# Substitutions in a minibinder for a bacterial helix-turn-helix regulator

The binder covers a surface where helices meet strands on its target, a bacterial helix-turn-helix transcriptional regulator. The helical side presents tyrosines, prolines and a histidine, while the strands carry a tryptophan and a proline among positively charged side chains.

Target sequence: MAQQEYMAGMLRLLILNELSRGEGYGYGIAKGIQERSGGDLTVRPESLYPVLHRMEQEGLLSCKWIEADNGRPRKVYRLTKKGQGRWEKGRVQFTKQAQGALKAIGADLEPGSAGS

Starting minibinder, 94 residues: SSDEKKKKIIKVIRTIVKRLKEIEKDNKDEGIDDLDLDTLNDDQYNEIADWLFYLKDLFDEAGITLASVKDEAGVDEYFFDRLVDFFNKLFGPQ

This is the structural model for those sequences.
């Protein structure tokens, strides 16, 4: 089981989660991931843009181009129906795997440990 | 039309090169000599990536390659080569 598949799978799920809350563009998606994780997950643009490209090719995302105030095109992403389905299934599967991994390394979350 | 798609691509290439020239000037003023994706700050990266993704979509729609428009773009060869390098880093060699 390749560690890079886990890392790629985690980023894909985080992107799906951000877009499940509304459409967004690349920088906004990365910022959302960082804010929602409490700053614990930082996504660099060079990691994010290729993943967004692949997810669009797979039909998980659709996009539209808008013109920003400075005339620059901005690609705005949203989930397709396929992407929404992938999000719903992926969230359940990832949660199970993440809980299992935490248990395996002795890092289970316990009531009252939030915020440490 | 194919001719209109190519004209749009060339206009976008010229815009990207203009931005790369400005970024290089700004970065040299801050002591950063290399114009590379790895030396861009996040704002610069996001802007150039947006432009390059747009350019990628235009090329896919038109069915032509970046190399095929080099001469018609009429831009500085150094900056065109930087654009090609950035494009290949994002999308892989053509």
């Amino acid at each position: 089981m390749a560690q890079q598949e886990y890392m790629a799978g985690m980023l894909r799920l985080l992107i799906l989660n951000e877009l499940s809350r509304g459409e967004g563009y690349g920088y906004g998606i990365a910022k959302g991931i960082q804010e929602r994780s409490g700053g614990d997950l930082t996504v660099r643009p060079e990691s994010l843009y290729p993943v967004l490209h692949r997810m669009e090719q797979e039909g998980l995302l659709s996009c539209k181009w808008i013109e920003a105030d400075n005339g620059r095109p901005r690609k705005v992403y949203r989930l397709t129906k396929k992407g929404q389905g992938r999000w719903e299934k992926g969230r359940v599967q990832f949660t199970k795997q993440a809980q299992g991994a935490l248990k395996a390394i002795g890092a289970d979350l316990e009531p009252g440990s939030a915020g440490s | 039309s194919s001719d209109e798609k190519k004209k749009k691509i060339i206009k976008v290439i010229r815009t990207i090169v203009k931005r790369l020239k400005e970024i290089e000037k700004d970065n040299k003023d801050e002591g950063i000599d290399d114009l590379d994706l790895d030396t861009l700050n996040d704002d610069q990266y996001n802007e150039i990536a947006d432009w390059l993704f747009y350019l990628k979509d235009l090329f896919d729609e038109a069915g032509i390659t970046l190399a095929s428009v080099k001469d018609e773009a009429g831009v500085d060869e150094y900056f065109f080569d930087r654009l090609v390098d950035f494009f290949n880093k994002l999308f892989g060699p053509q």

The binder's helix 2 lies across both sides, meeting target Tyr27, Pro45, Tyr49 and His53 on the helices and Trp65, Arg72, Pro73 and Lys75 on the strands. Every structure and binding outcome here comes from computation rather than experiment. Each variant is built on and compared with the baseline, the best design up to that point.

## Y54A/F91D

If Y54A/F91D is built into this binder, the target is predicted to find it a far looser partner. Binder Tyr54 normally rests against target Trp65 and Pro73, while binder Phe91, in helix 4, grazes target His53. With both rings gone and a charge added, no reliable binding pose emerges. Either substitution could be responsible.

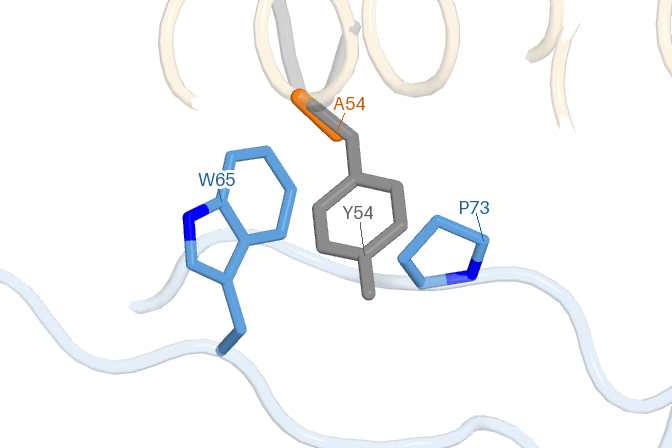
Y54A is overlaid on the baseline pose beside target Trp65 and Pro73, with the old side chain gray, the new one orange and target residues blue. The close-ups each come from a single predicted structure, whose polar contacts are dashed; the text goes by what most predictions agree on, which may be fewer bonds.

## Y54S

Predicted affinity following Y54S turns out far lower, again without a dependable pose. Shrinking binder position 54 is therefore damaging by itself. Serine keeps a hydroxyl but probably lacks the reach to cover target Trp65 and Pro73.

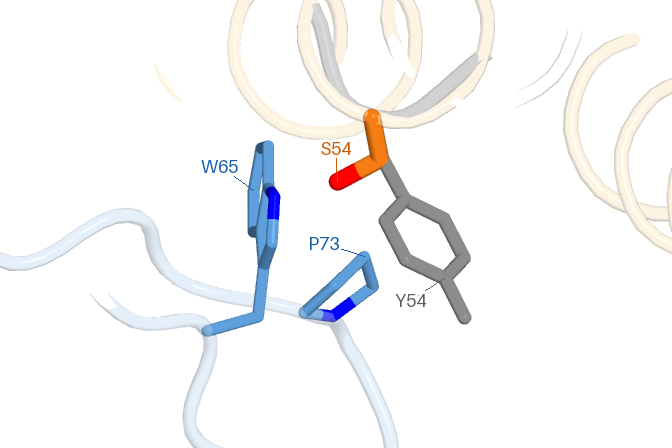
Y54S is overlaid on the baseline pose beside target Trp65 and Pro73.

## W51L

W51L in the binder weakens modelled binding. Leucine still touches target Arg72 and Pro73 from helix 2, as tryptophan does. However, the salt bridge to target Arg72 passes from binder Asp50 to Glu47, binder Arg19 comes near that same positive charge, and binder Tyr45 leaves target Tyr49. The broad indole ring may help organize the surrounding contacts.

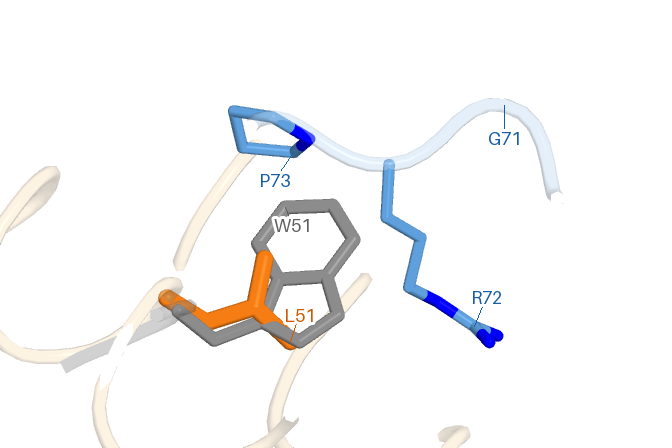
W51L is shown with target Gly71, Arg72 and Pro73.

## N46S

With N46S in place, the target is expected to find the binder a tighter partner. Serine gives up asparagine's hydrogen bond to target Tyr49 but stays against target Tyr27. Binder Asp42 now touches that same Tyr27, binder Asp43 hydrogen-bonds to it, and binder Asp50 settles against target Tyr49. A smaller side chain may let helix 2 seat better. This variant becomes the baseline.

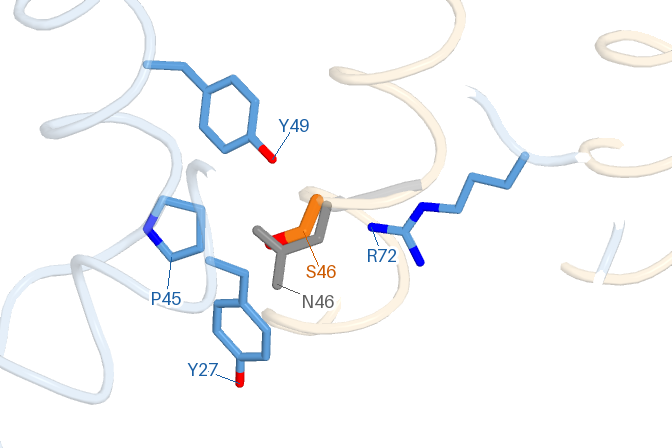
N46S is shown among target Tyr27, Pro45, Tyr49 and Arg72.

## S46R/A49D

Computed affinity after S46R/A49D is about the same, although the pose shifts. Binder Arg46 reaches target Tyr25 as well as Tyr27 but approaches the target's positive Arg74. Binder Asp49 adds a hydrogen bond to target Tyr49, while binder Asp42 loses its hold on target Arg44 and Pro45. Gains and losses appear to cancel, and the baseline stays.

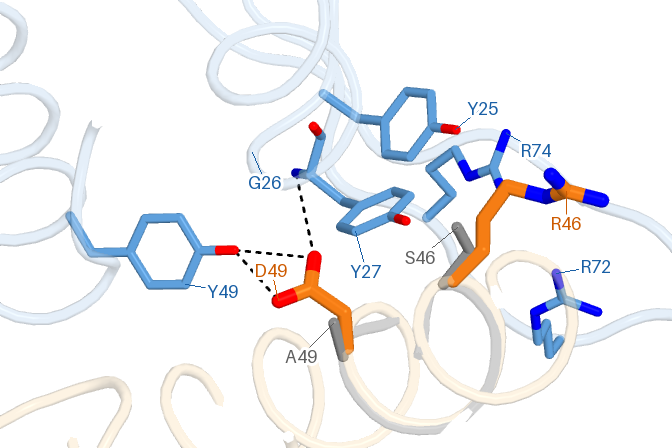
S46R/A49D is shown near target Tyr25, Tyr27, Tyr49 and Arg74, with the old binder overlaid on the new pose.

## Y45R/W51S

Y45R/W51S greatly weakens predicted binding. In the baseline, binder Tyr45 covers target Pro45 and Glu46, and binder Trp51 lies along target Gly71, Arg72 and Pro73. The variant cannot be placed with confidence. Aromatic rings pack well against proline, so losing both is plausibly costly, but their shares cannot be separated.

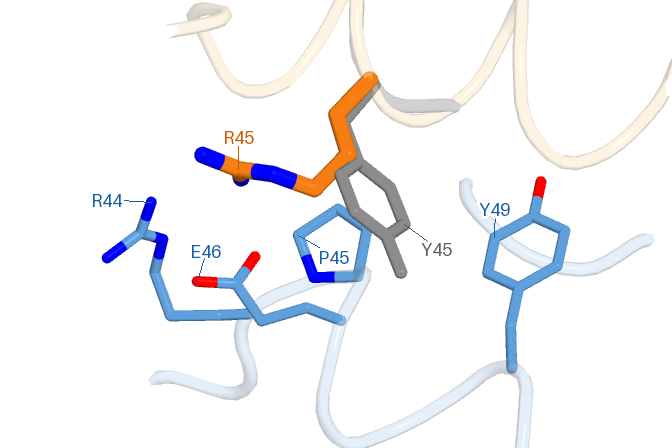
Y45R is overlaid on the baseline pose near target Arg44, Pro45, Glu46 and Tyr49.

## E30K/Y54R

If E30K/Y54R is introduced, the target is predicted to gain a tighter partner. Binder position 30, in a loop, makes no lasting target contact either way. Binder Arg54 lies against target Trp65 and Pro73, as tyrosine did. Arginine offers a long stem for packing and a positive tip that can interact favorably with a tryptophan ring, a possible explanation that this pair alone cannot establish. Both substitutions enter the baseline.

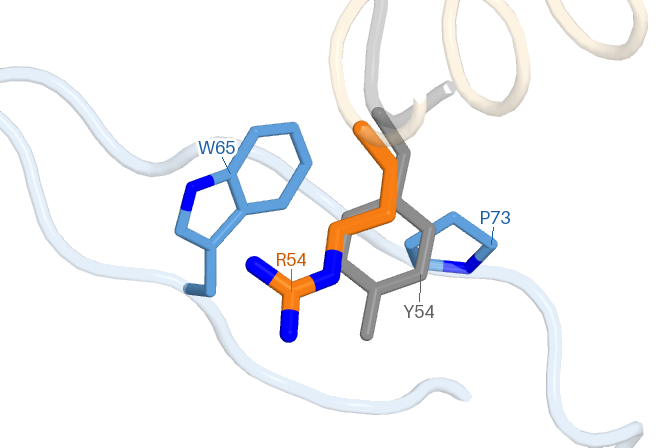
Y54R is shown against target Trp65 and Pro73.

## F59L

Modelled affinity following F59L turns out essentially unchanged. This helix 2 position has no consistent target contact with either side chain. Binder Leu90 picks up a contact with target Pro50 to no clear benefit, and the baseline is kept.

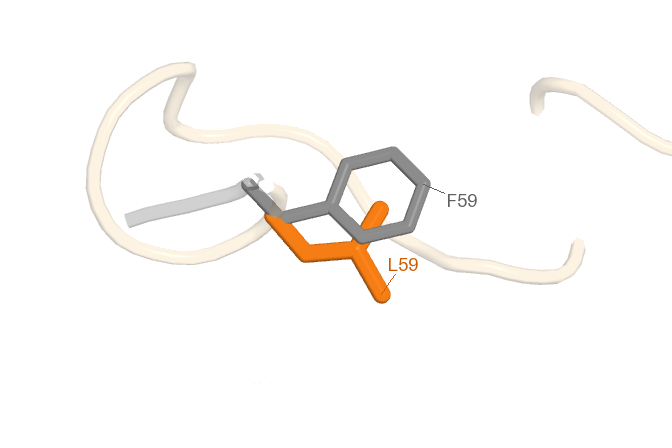
F59L is shown with no target residue close enough to draw.

## I10V/F59L/F79E/R82K

I10V/F59L/F79E/R82K in the binder strengthens predicted binding. Position 10 lies in helix 1, 59 in helix 2, and 79 and 82 in helix 4, and none steadily touches the target before or after. Binder Leu90 gains contact with target Pro50, but it also does so with F59L alone, so the contacts do not explain the improvement. All four substitutions are carried forward.

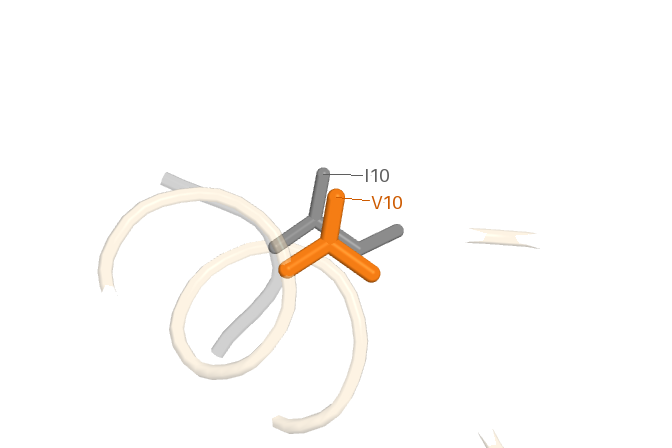
I10V is shown with no target residue within drawing range.

## V17I/F87L

Given V17I/F87L, the target is expected to find much the same partner. Binder positions 17, in helix 1, and 87, in helix 4, remain hydrophobic and form no persistent target contacts. Neither substitution is adopted.

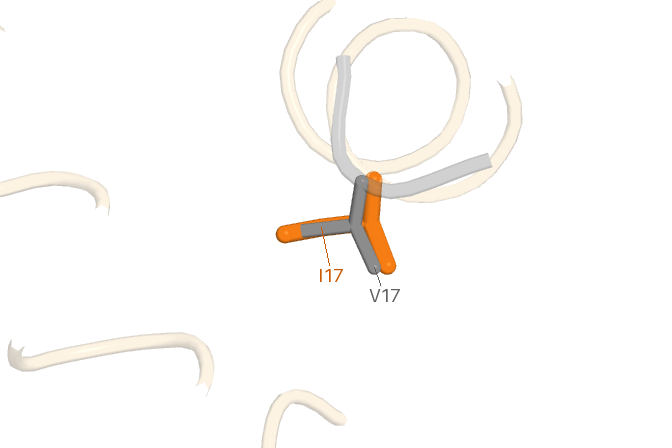
V17I is shown with no target residue near enough to include.

## N27L/S46N/F53Y/R54Y

Predicted affinity after N27L/S46N/F53Y/R54Y comes out lower. Binder position 27, in helix 1, stays out of steady contact, and positions 53 and 54 keep their partners. Binder Asn46 packs against target Pro45 instead of Tyr27 and Tyr49, though it adds a backbone hydrogen bond with the latter. Binder Asp50 loses its salt bridge to target Arg74, and helix 4 lets go of target Pro50 and His53. No single substitution can be blamed.

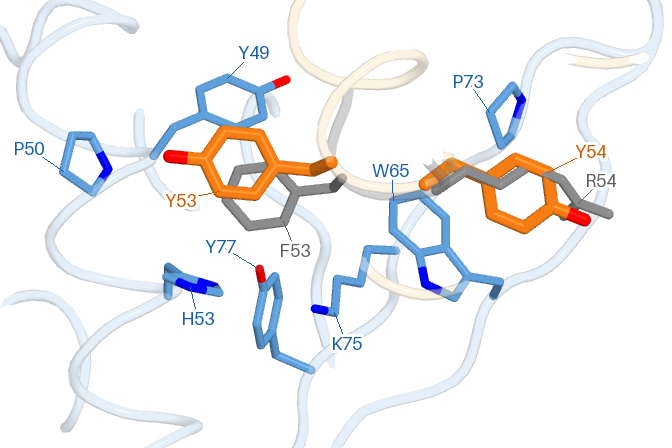
F53Y and R54Y are shown near target Tyr49, His53, Trp65 and Pro73.

## E47V/D50E

E47V/D50E sharply weakens computed binding and leaves no trustworthy pose. In the baseline, binder Glu47 leans on target Arg72, while binder Asp50 hydrogen-bonds to target Tyr49 and forms salt bridges with target Arg72 and Arg74. Glutamate preserves the charge, but its extra methylene may misplace the carboxylate. E47V could also contribute.

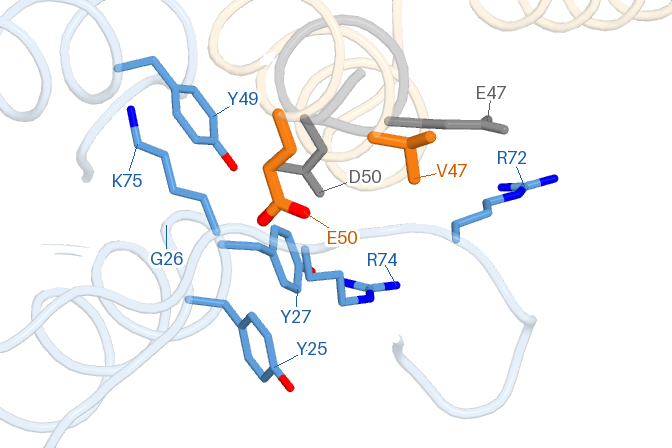
D50E and E47V are shown near target Tyr27, Tyr49, Arg72 and Arg74.

## S46G/D50E

If S46G/D50E is engineered in, the target is predicted to find a much looser partner. Binder Gly46 only brushes target Tyr49, losing serine's contact with target Tyr27 and the backbone hydrogen bond with target Arg72. Binder Glu50 still touches target Tyr49 but makes neither the hydrogen bond nor the salt bridges. This again suggests that length matters at position 50, although glycine may also loosen the helix.

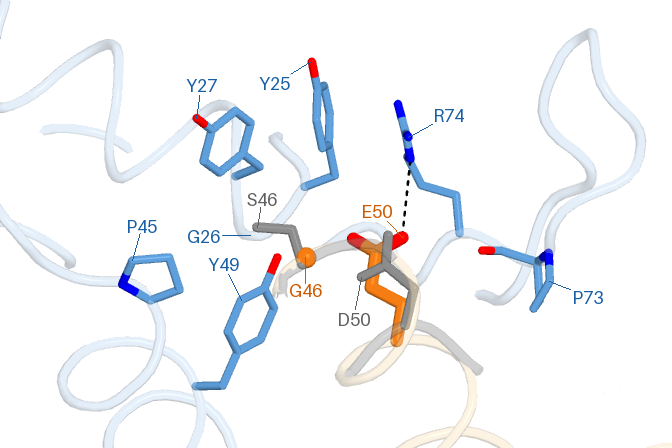
D50E and S46G are shown near target Tyr27, Pro45, Tyr49 and Arg74.

## D42R/D43Y/S46Q/R54M

Modelled affinity following D42R/D43Y/S46Q/R54M turns out far lower. Binder Arg42 hydrogen-bonds to target Tyr27 but forfeits aspartate's salt bridge to target Arg44, and binder Tyr43 finds no stable partner. Binder Gln46 hydrogen-bonds to target Tyr49 and the Tyr27 backbone, while binder Asp50 loses its own bond to that Tyr49. Binder Met54 still covers target Trp65 and Pro73. The new bonds apparently fail to repay the combined losses.

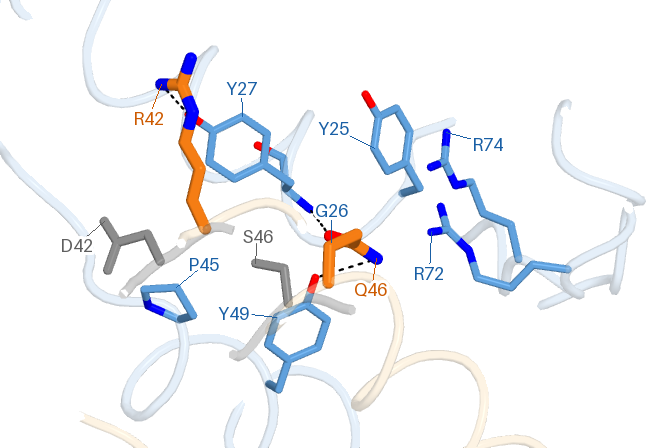
S46Q and D42R are shown near target Tyr25, Tyr27, Pro45 and Tyr49.

## R54Y

R54Y in the binder weakens predicted binding. Tyrosine covers target Trp65 and Pro73 as arginine does, yet binder Asp50 loses its salt bridge to target Arg74, and binder Leu90 leaves target Pro50. This reversion isolates position 54, supporting the idea that arginine contributes to the gain from E30K/Y54R.

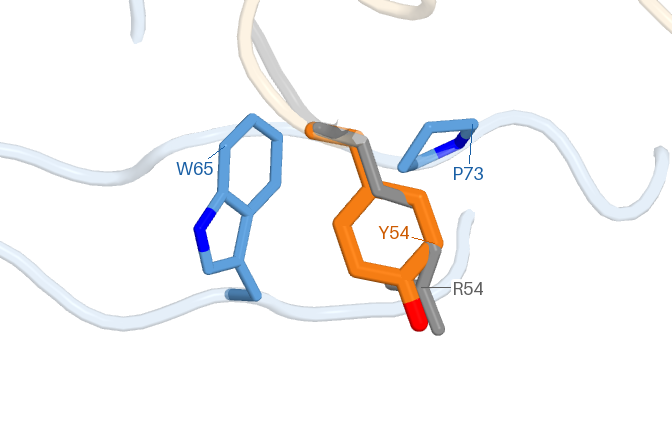
R54Y is shown against target Trp65 and Pro73.

## F87L

With F87L alone, the target is expected to find an essentially unchanged partner. This helix 4 position again makes no regular target contact. The salt bridge from binder Asp57 to target Lys75 disappears, as does the contact from binder Leu90 to target Pro50, suggesting that neither is decisive. The baseline stands.

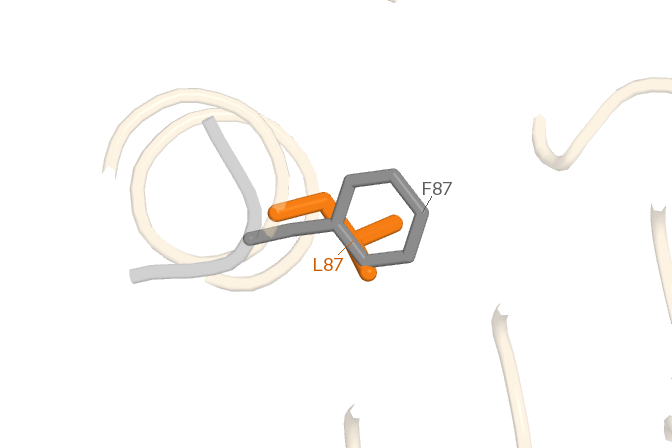
F87L is shown with no target residue close enough to appear.

## Y45H/E47S/D50G/F91L

Computed affinity after Y45H/E47S/D50G/F91L is far lower, and no convincing pose is found. The replaced binder residues span the site: Tyr45 meets target Pro45, Glu46 and Tyr49, Glu47 and Asp50 both engage target Arg72, and Phe91 rests on target His53. With so much altered together, the cause cannot be assigned.

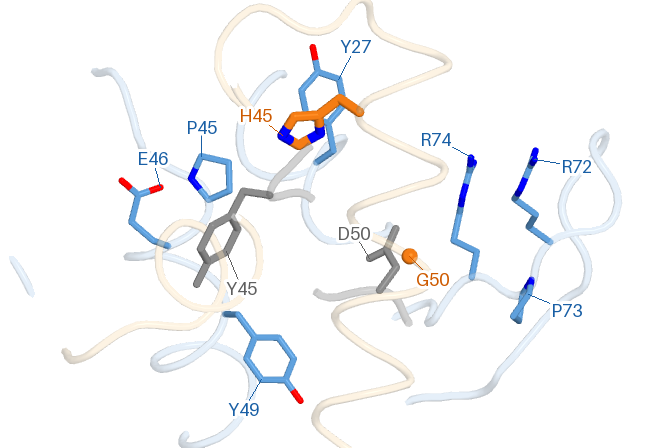
D50G and Y45H are shown near target Pro45, Glu46, Tyr49, Arg72 and Arg74.

## D50G

D50G by itself greatly weakens modelled binding, and the binder's placement becomes uncertain. Glycine removes the carboxylate that links target Tyr49, Arg72 and Arg74, and it also favors helices poorly. This substitution alone could account for the result of Y45H/E47S/D50G/F91L, although that does not show the other three to be harmless.

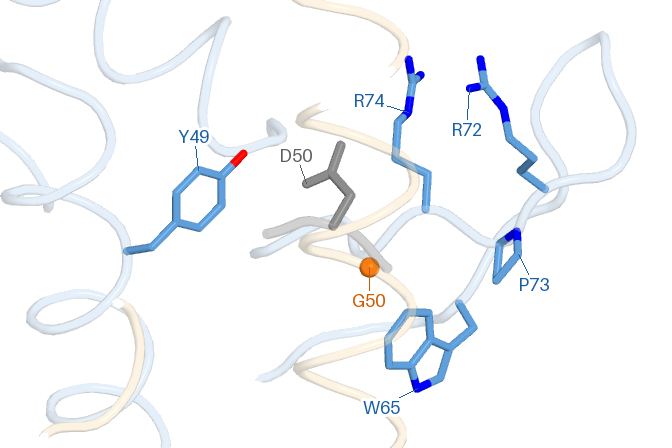
D50G is shown near target Tyr49, Trp65, Arg72, Pro73 and Arg74.

## L90Y

If L90Y is placed in helix 4, the target is predicted to find the binder a far looser partner. Tyrosine keeps leucine's contact with target Pro50 and adds one with target Tyr49. The larger, more polar side chain may fit poorly here, but the contacts alone do not explain the drop.

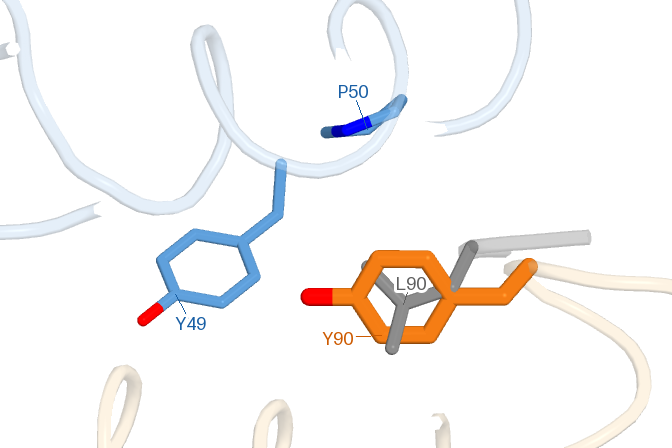
L90Y is shown beside target Tyr49 and Pro50.

## The resulting design: I10V/E30K/N46S/Y54R/F59L/F79E/R82K

The best design combines N46S, E30K/Y54R and I10V/F59L/F79E/R82K. It is predicted to bind far better than the starting design, and its interface is modelled with confidence.

Final sequence: SSDEKKKKIVKVIRTIVKRLKEIEKDNKDKGIDDLDLDTLNDDQYSEIADWLFRLKDLLDEAGITLASVKDEAGVDEYEFDKLVDFFNKLFGPQ

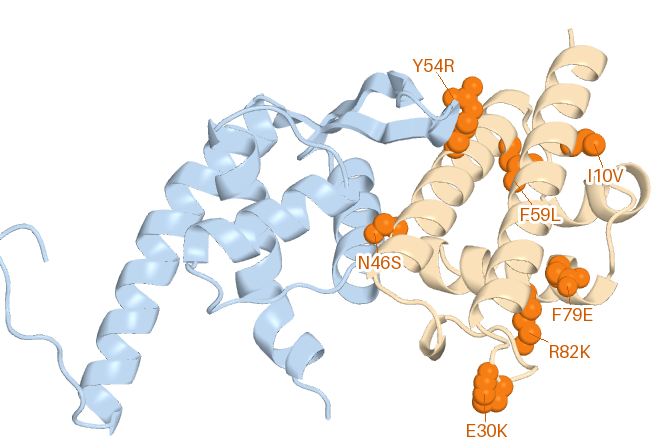
The whole final complex is shown with the target pale blue, the binder pale orange and the side chains that differ from the start as orange spheres.

## What this target wants from a binder

The predictions favor an interface carried by helix 2, with aspartate at binder position 50 joining target Tyr49, Arg72 and Arg74. Glycine there is very costly, and both variants containing glutamate fare badly, though each carries another substitution. Binder position 54 does best with a long side chain over target Trp65 and Pro73: arginine outperforms tyrosine, which far outperforms serine. At binder position 46, beside target Tyr27, serine is preferred to asparagine.

Around this center, the models favor tryptophan over leucine at binder position 51, against target Arg72 and Pro73. The best design also keeps binder Tyr45 on target Pro45, binder Phe53 among target Tyr49, His53 and Trp65, and binder Asp42 and Asp57 paired with target Arg44 and Lys75, respectively. None of those four binder positions is tested alone. From helix 4, binder Leu90 and Phe91 meet target Pro50 and His53, with leucine strongly preferred to tyrosine at 90.

The predictions argue against shrinking binder positions 51 and 54, disturbing Asp50, or assuming that an added contact means tighter binding. They also leave room for gains from positions that make no steady contact with the target.